Biochemist: The binder covers a mostly helical surface, plus an adjoining loop, on a winged helix DNA-binding domain-containing protein from Pseudomonadota.

The target sequence is: MDEIIHQSLRLKIMATLAATPDEAVEFKRLRSVTQATDGNLGRQLQTLAEAGYIELIKDYANNRPRTRALLTPKGAKAFADHVAYLDALLRP

The starting 88-residue minibinder is: SRVERIILPLDAFVLAYYYFSRKGDKGGAEDIEEQMERAKEYLERVKGELKDPKEKERIKRKAQELLERYGGNPKLRKFLEDAKRILS

Structural biologist: Every structure and outcome here is computed, not measured. Each mutant is made from, and compared with, the best design so far, which we call the template.

Biochemist: How's binding affected by Pro9Glu?

Structural biologist: Negatively, in the prediction, so the template stays. Pro9, in binder helix 1, rests against target Ala18 and Pro21. A charged side chain may suit that nonpolar spot poorly, but the mutant cannot be placed reliably, so its contacts are unknown.

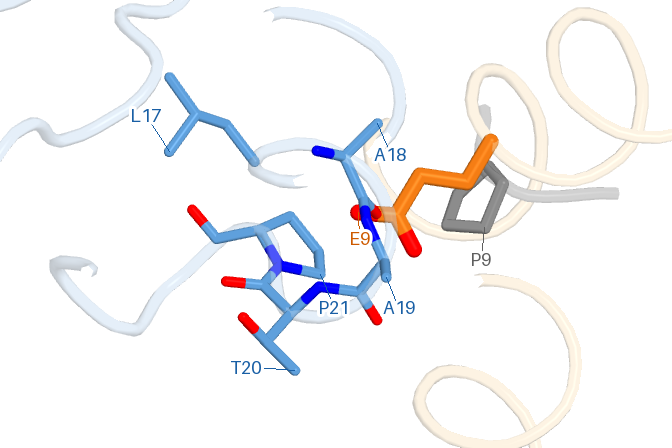
Pro9Glu overlaid on the template's pose near target Ala18 and Pro21, with the old side chain gray, the new one orange and target residues blue. Each close-up shows one of several predicted models, with close polar atoms joined by dashes; a bond that most other predictions lack is treated as absent in the text.

Biochemist: Which way does Asp31Phe shift affinity?

Structural biologist: Sharply upward, by prediction, and this becomes the template. Asp31, in binder helix 2, forms a salt bridge with target Lys12. Phenylalanine instead lies against both Lys12 and target Val33, suggesting that covering nonpolar surface, including the lysine's carbon chain, outweighs pairing charges here. Binder Ala12 and Gln35 also reach target Val83 and Ala15, respectively.

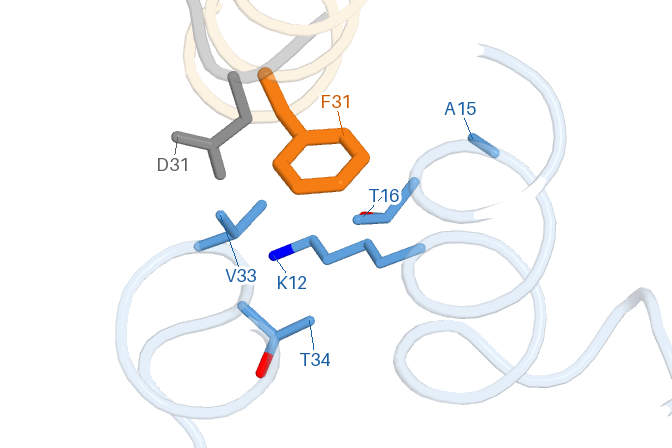
Asp31Phe with target Lys12 and Val33.

Biochemist: How would you characterise Phe20Val?

Structural biologist: Neutral: modelled binding is about the same, and Phe20 stays. Valine gives up this helix 1 position's contact with target Leu11, while binder Phe31 picks up target Ala15. The lost contact appears dispensable.

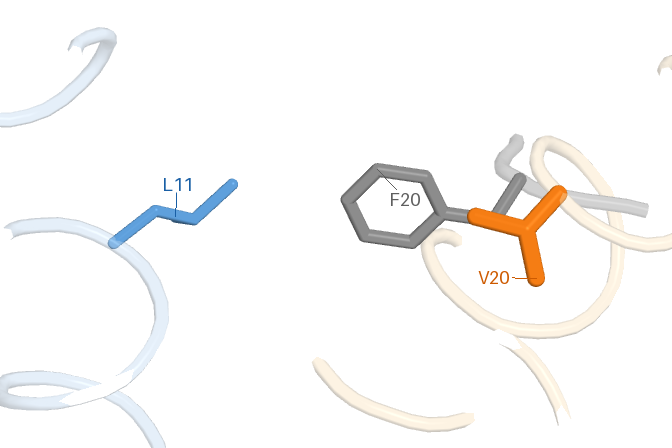
Phe20Val with target Leu11.

Biochemist: Does Ala12Phe cost us anything?

Structural biologist: No, predicted binding holds, though without a gain Ala12 stays. From helix 1, alanine touches target Phe79 and Val83, and the ring adds Leu11, Ala15 and Leu86. Among other shifts, binder Tyr19 loses target Leu86 and binder Phe20 loses target Leu11, so the ring may largely redistribute existing packing.

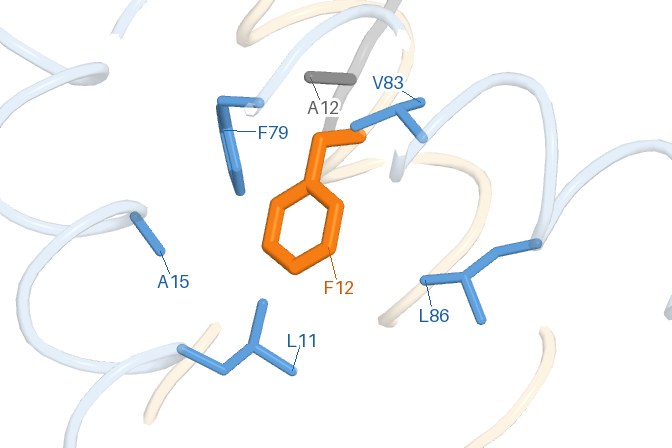
Ala12Phe with target Leu11, Ala15, Phe79, Val83 and Leu86.

Biochemist: How does binding respond to Arg38Leu?

Structural biologist: It is predicted to weaken, so we keep Arg38. This helix 2 arginine hydrogen-bonds to the target's Thr16 backbone and to Thr20, and leans on Ala19, though it sits near the target's like-charged Arg29. Leucine only grazes that patch, probably giving up the hydrogen bonds without useful packing in return.

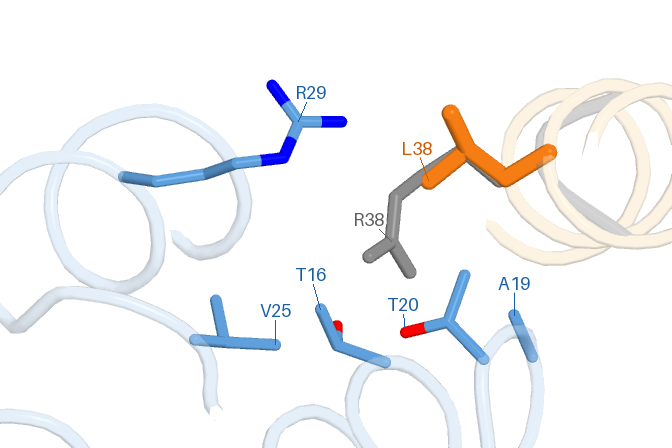
Arg38Leu with target Thr16, Ala19, Thr20 and Arg29.

Biochemist: Predict the direction in which Leu15Lys moves affinity.

Structural biologist: Upward; a large rise is expected, and this is the new template. Leu15, in helix 1, touches target Val83 and Asp87, whereas lysine keeps only Asp87. A positive side chain plausibly makes a better neighbour for that carboxylate, although no salt bridge appears.

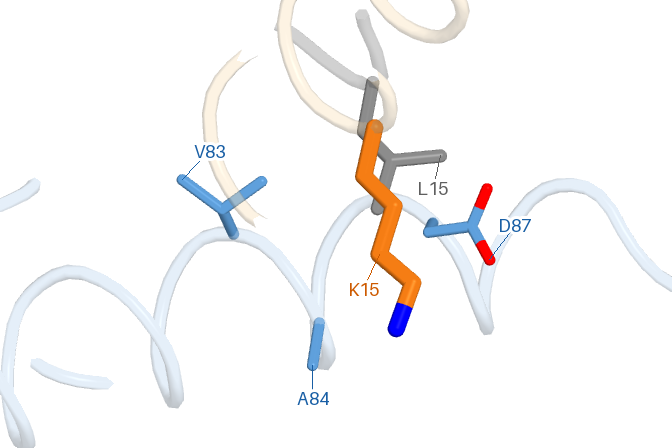
Leu15Lys with target Val83, Ala84 and Asp87.

Biochemist: What is the effect of Ala12Ser?

Structural biologist: Neutral in the model, leaving the template unchanged. Alanine now contacts target Phe79 and Ala80, and the similarly small serine retains Phe79. Binder Tyr42 also moves its hydrogen bond from the target's Pro21 backbone to Asp22.

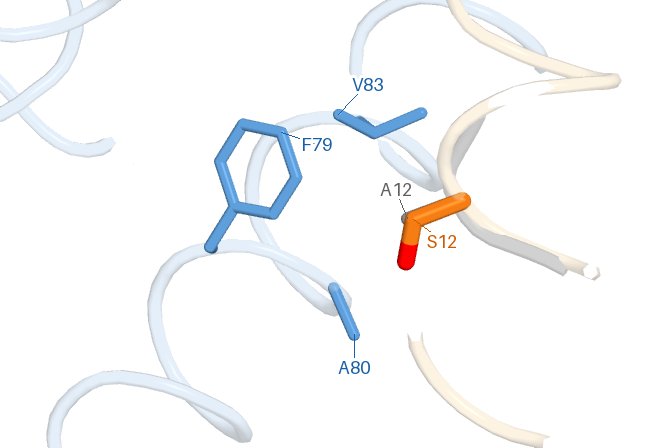
Ala12Ser with target Phe79, Ala80 and Val83.

Biochemist: Is there a price for Tyr70Leu?

Structural biologist: Yes, predicted binding falls, so Tyr70 remains. From helix 3, it hydrogen-bonds to target Asp87, which leucine's side chain cannot do. Leucine finds no lasting contact, which likely explains the drop, though binder Gln35 also loses touch with target Thr16.

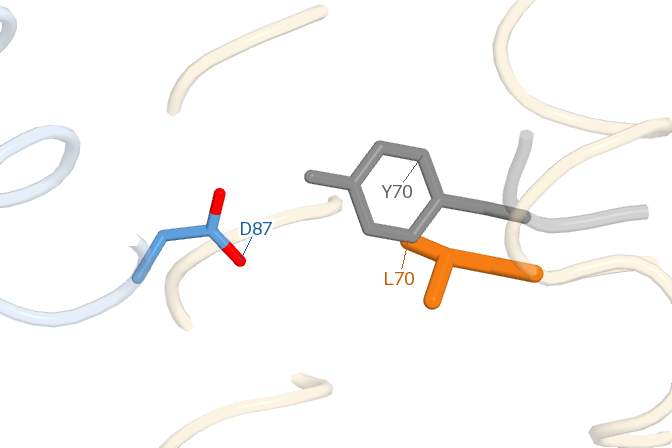
Tyr70Leu with target Asp87.

Biochemist: How's binding affected by Lys15Tyr?

Structural biologist: Very negatively, the model says, and Lys15 stays. Tyrosine spreads over target Val83 and Ala84 as well as Asp87, and binder Arg5 gains target Pro21. Both leucine and tyrosine touch more than lysine yet fare much worse, which points to charge as what matters here.

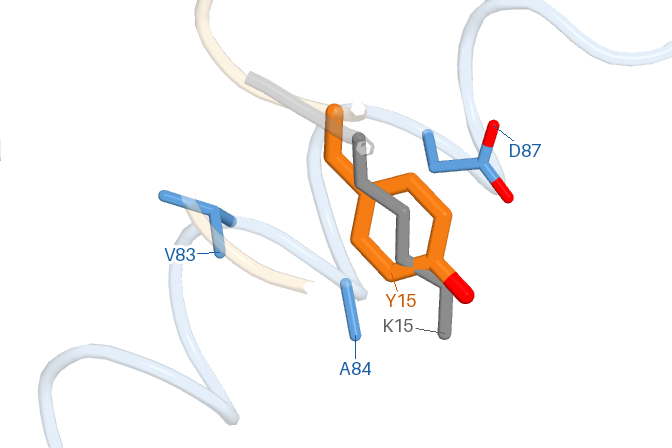
Lys15Tyr with target Val83, Ala84 and Asp87.

Biochemist: In which direction does Arg69Gln take affinity?

Structural biologist: Neither; computed affinity is about unchanged, so the template stands. Arg69, in helix 3, forms a salt bridge with target Asp87 but lies near target Arg91. Glutamine engages neither, so losing an attraction and a repulsion may cancel out.

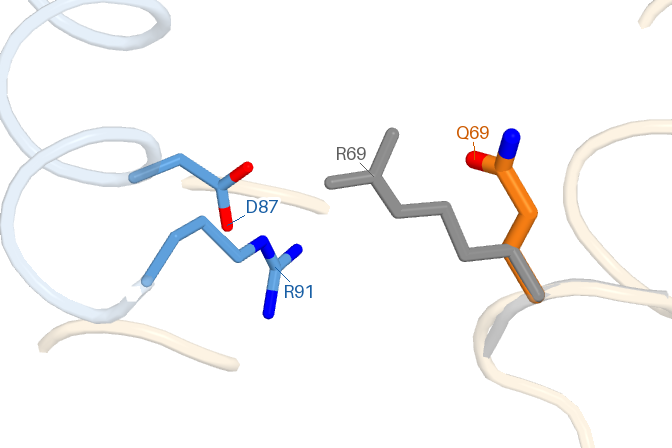
Arg69Gln with target Asp87 and Arg91.

Biochemist: Characterise the effect of Gln35Asn + Arg69Ala.

Structural biologist: Strongly unfavourable for predicted binding, so neither is kept. Gln35, in helix 2, sits against target Ala15 and Thr16, while the shorter asparagine merely brushes Thr16, Ala19 and Val33. Ala69 loses the salt bridge, and binder Phe13 parts from target Ala15, Ala18 and Phe79, though new contacts form elsewhere. The tolerance of Arg69Gln casts suspicion on Gln35Asn, but neither substitution appears alone.

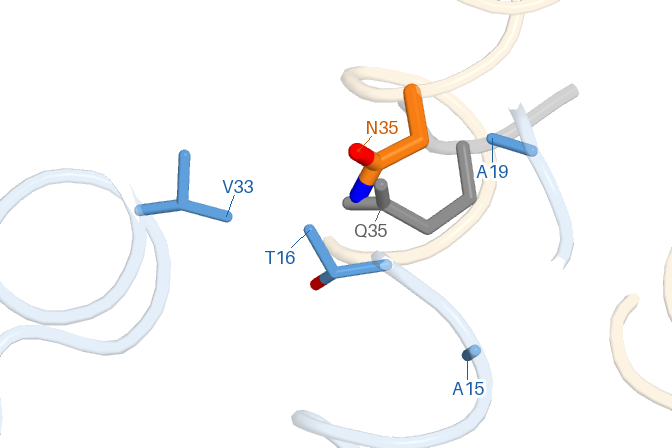
Gln35Asn with target Ala15, Thr16, Ala19 and Val33.

Biochemist: Do we lose anything with Gln35Phe?

Structural biologist: Yes, a great deal of predicted binding, so Gln35 stays. The ring keeps target Ala15 and Thr16 and adds Ala19 and Val33. However, binder Arg38 loses its hold on the target's Thr16 backbone and Ala19, and binder Arg5 loses packing against target Asp22. The bulk may crowd its neighbours.

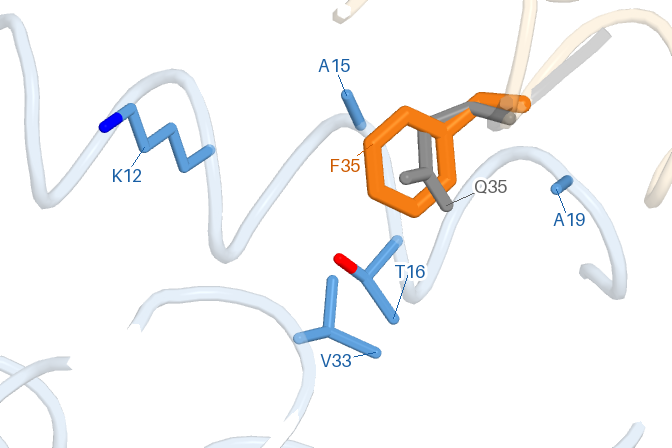
Gln35Phe with target Ala15, Thr16, Ala19 and Val33.

Biochemist: How is binding changed by Arg38Ile?

Structural biologist: It isn't, really, in the prediction, and Arg38 remains. Isoleucine drops the hydrogen bond to the target's Thr16 backbone, but avoids target Arg29 and stays seated on Ala19, which leucine only skims. That may explain the difference, although the templates differ too: here arginine has no hydrogen bond to target Thr20 to lose.

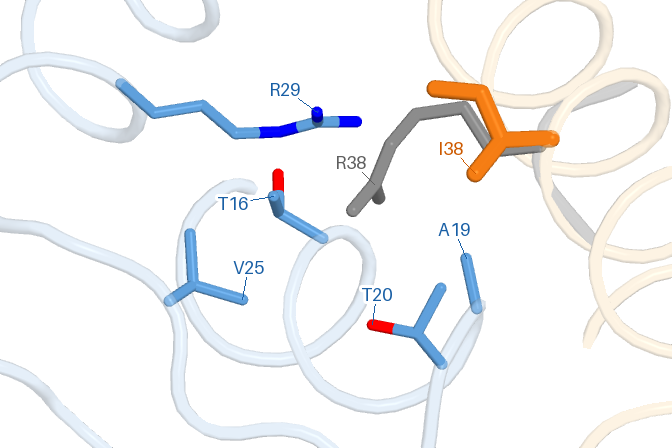
Arg38Ile with target Thr16, Ala19, Thr20 and Arg29.

Biochemist: Does Phe13Leu + Ala39Phe move affinity up or down?

Structural biologist: Neither way, by prediction, so the template holds. In helix 1, Phe13 spans target Ala15, Ala18, Ala19 and Phe79, and leucine retains only Ala19. Binder position 39, in helix 2, touches Ala19 with either side chain, and binder Pro9 gains target Pro21. These contacts don't clearly explain why the lost packing is tolerated.

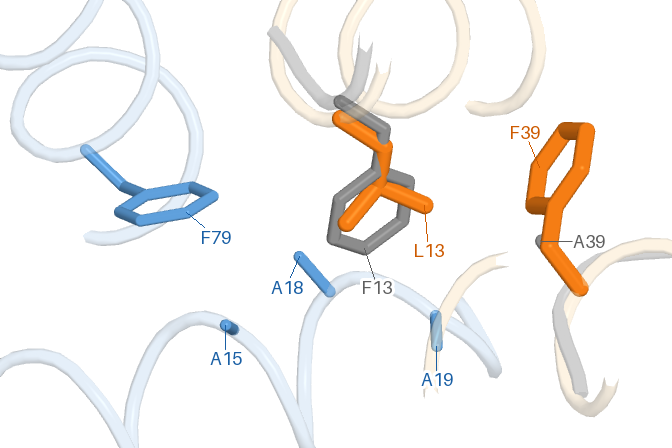
Phe13Leu + Ala39Phe with target Ala15, Ala18, Ala19 and Phe79.

Biochemist: How would you describe the effect of Phe20Tyr?

Structural biologist: Neutral: expected binding is essentially unaltered, and we keep Phe20. Either ring meets target Leu11, and the hydroxyl finds no target partner. Binder Gln35 slips off target Thr16 without evident penalty.

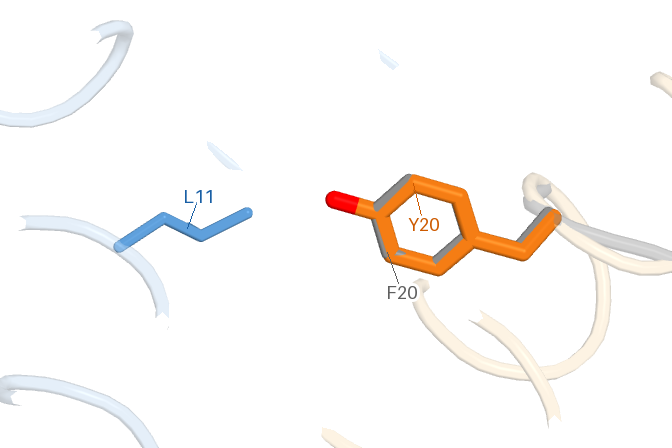
Phe20Tyr with target Leu11.

Biochemist: Does Gly28Met + Tyr42His cost any binding?

Structural biologist: No, it gains predicted binding and becomes the template. Both positions are in helix 2. Where glycine has no stable contact, methionine reaches target Ser8, Leu11 and Lys12. Histidine keeps target Thr20, gives up tyrosine's contacts with Pro21 and Glu23, and hydrogen-bonds to Asp22 instead of the Pro21 backbone. Binder Arg2 and Arg5 lose their salt bridges to target Asp22, while Arg5 gains target Pro21 and binder Phe20 gains target Leu86. Methionine's new packing is a plausible contributor, but the substitutions' effects cannot be separated.

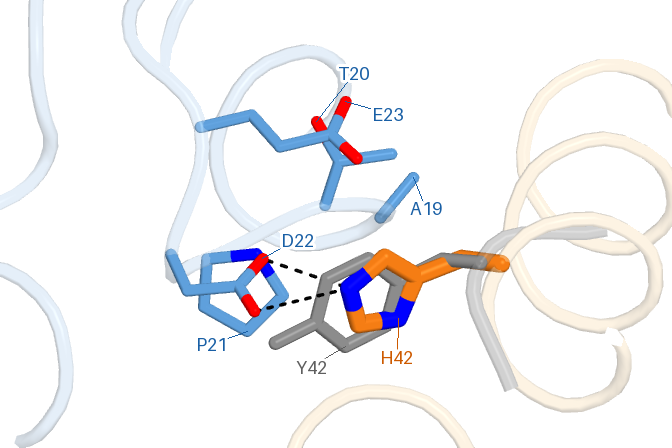
Tyr42His with target Thr20, Pro21, Asp22 and Glu23.

Biochemist: Which design comes out best overall?

Structural biologist: The one carrying Leu15Lys + Gly28Met + Asp31Phe + Tyr42His. It is predicted to bind far better than the start, with a confidently modelled interface.

Its sequence is: SRVERIILPLDAFVKAYYYFSRKGDKGMAEFIEEQMERAKEHLERVKGELKDPKEKERIKRKAQELLERYGGNPKLRKFLEDAKRILS

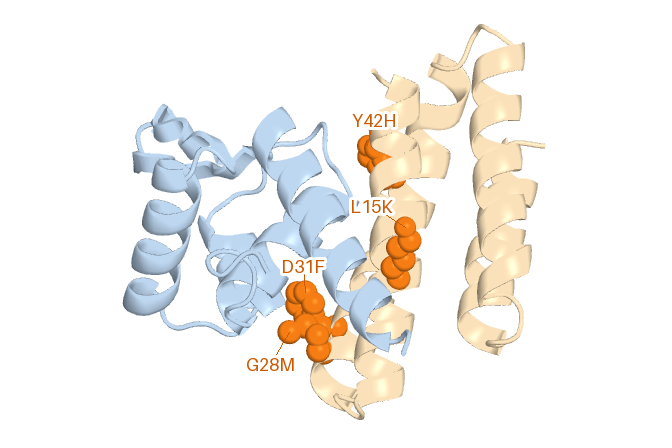
The final complex, with the target pale blue, the binder pale orange and side chains that differ from the start as orange spheres.

Biochemist: So what does this target want from a binder?

Structural biologist: The predictions most strongly favour phenylalanine at binder position 31, against target Lys12 and Val33, and positively charged lysine at 15, beside target Asp87. They also favour keeping the binder's Tyr70 as a hydrogen-bond donor to that aspartate, Gln35 against target Ala15 and Thr16, and arginine or isoleucine at 38, over target Ala19. Binder Met28 and His42 are favoured as a pair, one covering the area around target Leu11 and the other bonding to the loop.

Binder positions 12 and 20 accept several side chains, and 69 accepts glutamine. The models argue against glutamate at 9, leucine or tyrosine at 15, phenylalanine at 35, leucine at 38 or 70, and Gln35Asn + Arg69Ala. Extra contact seems to help only when it suits the local chemistry and leaves the neighbours room.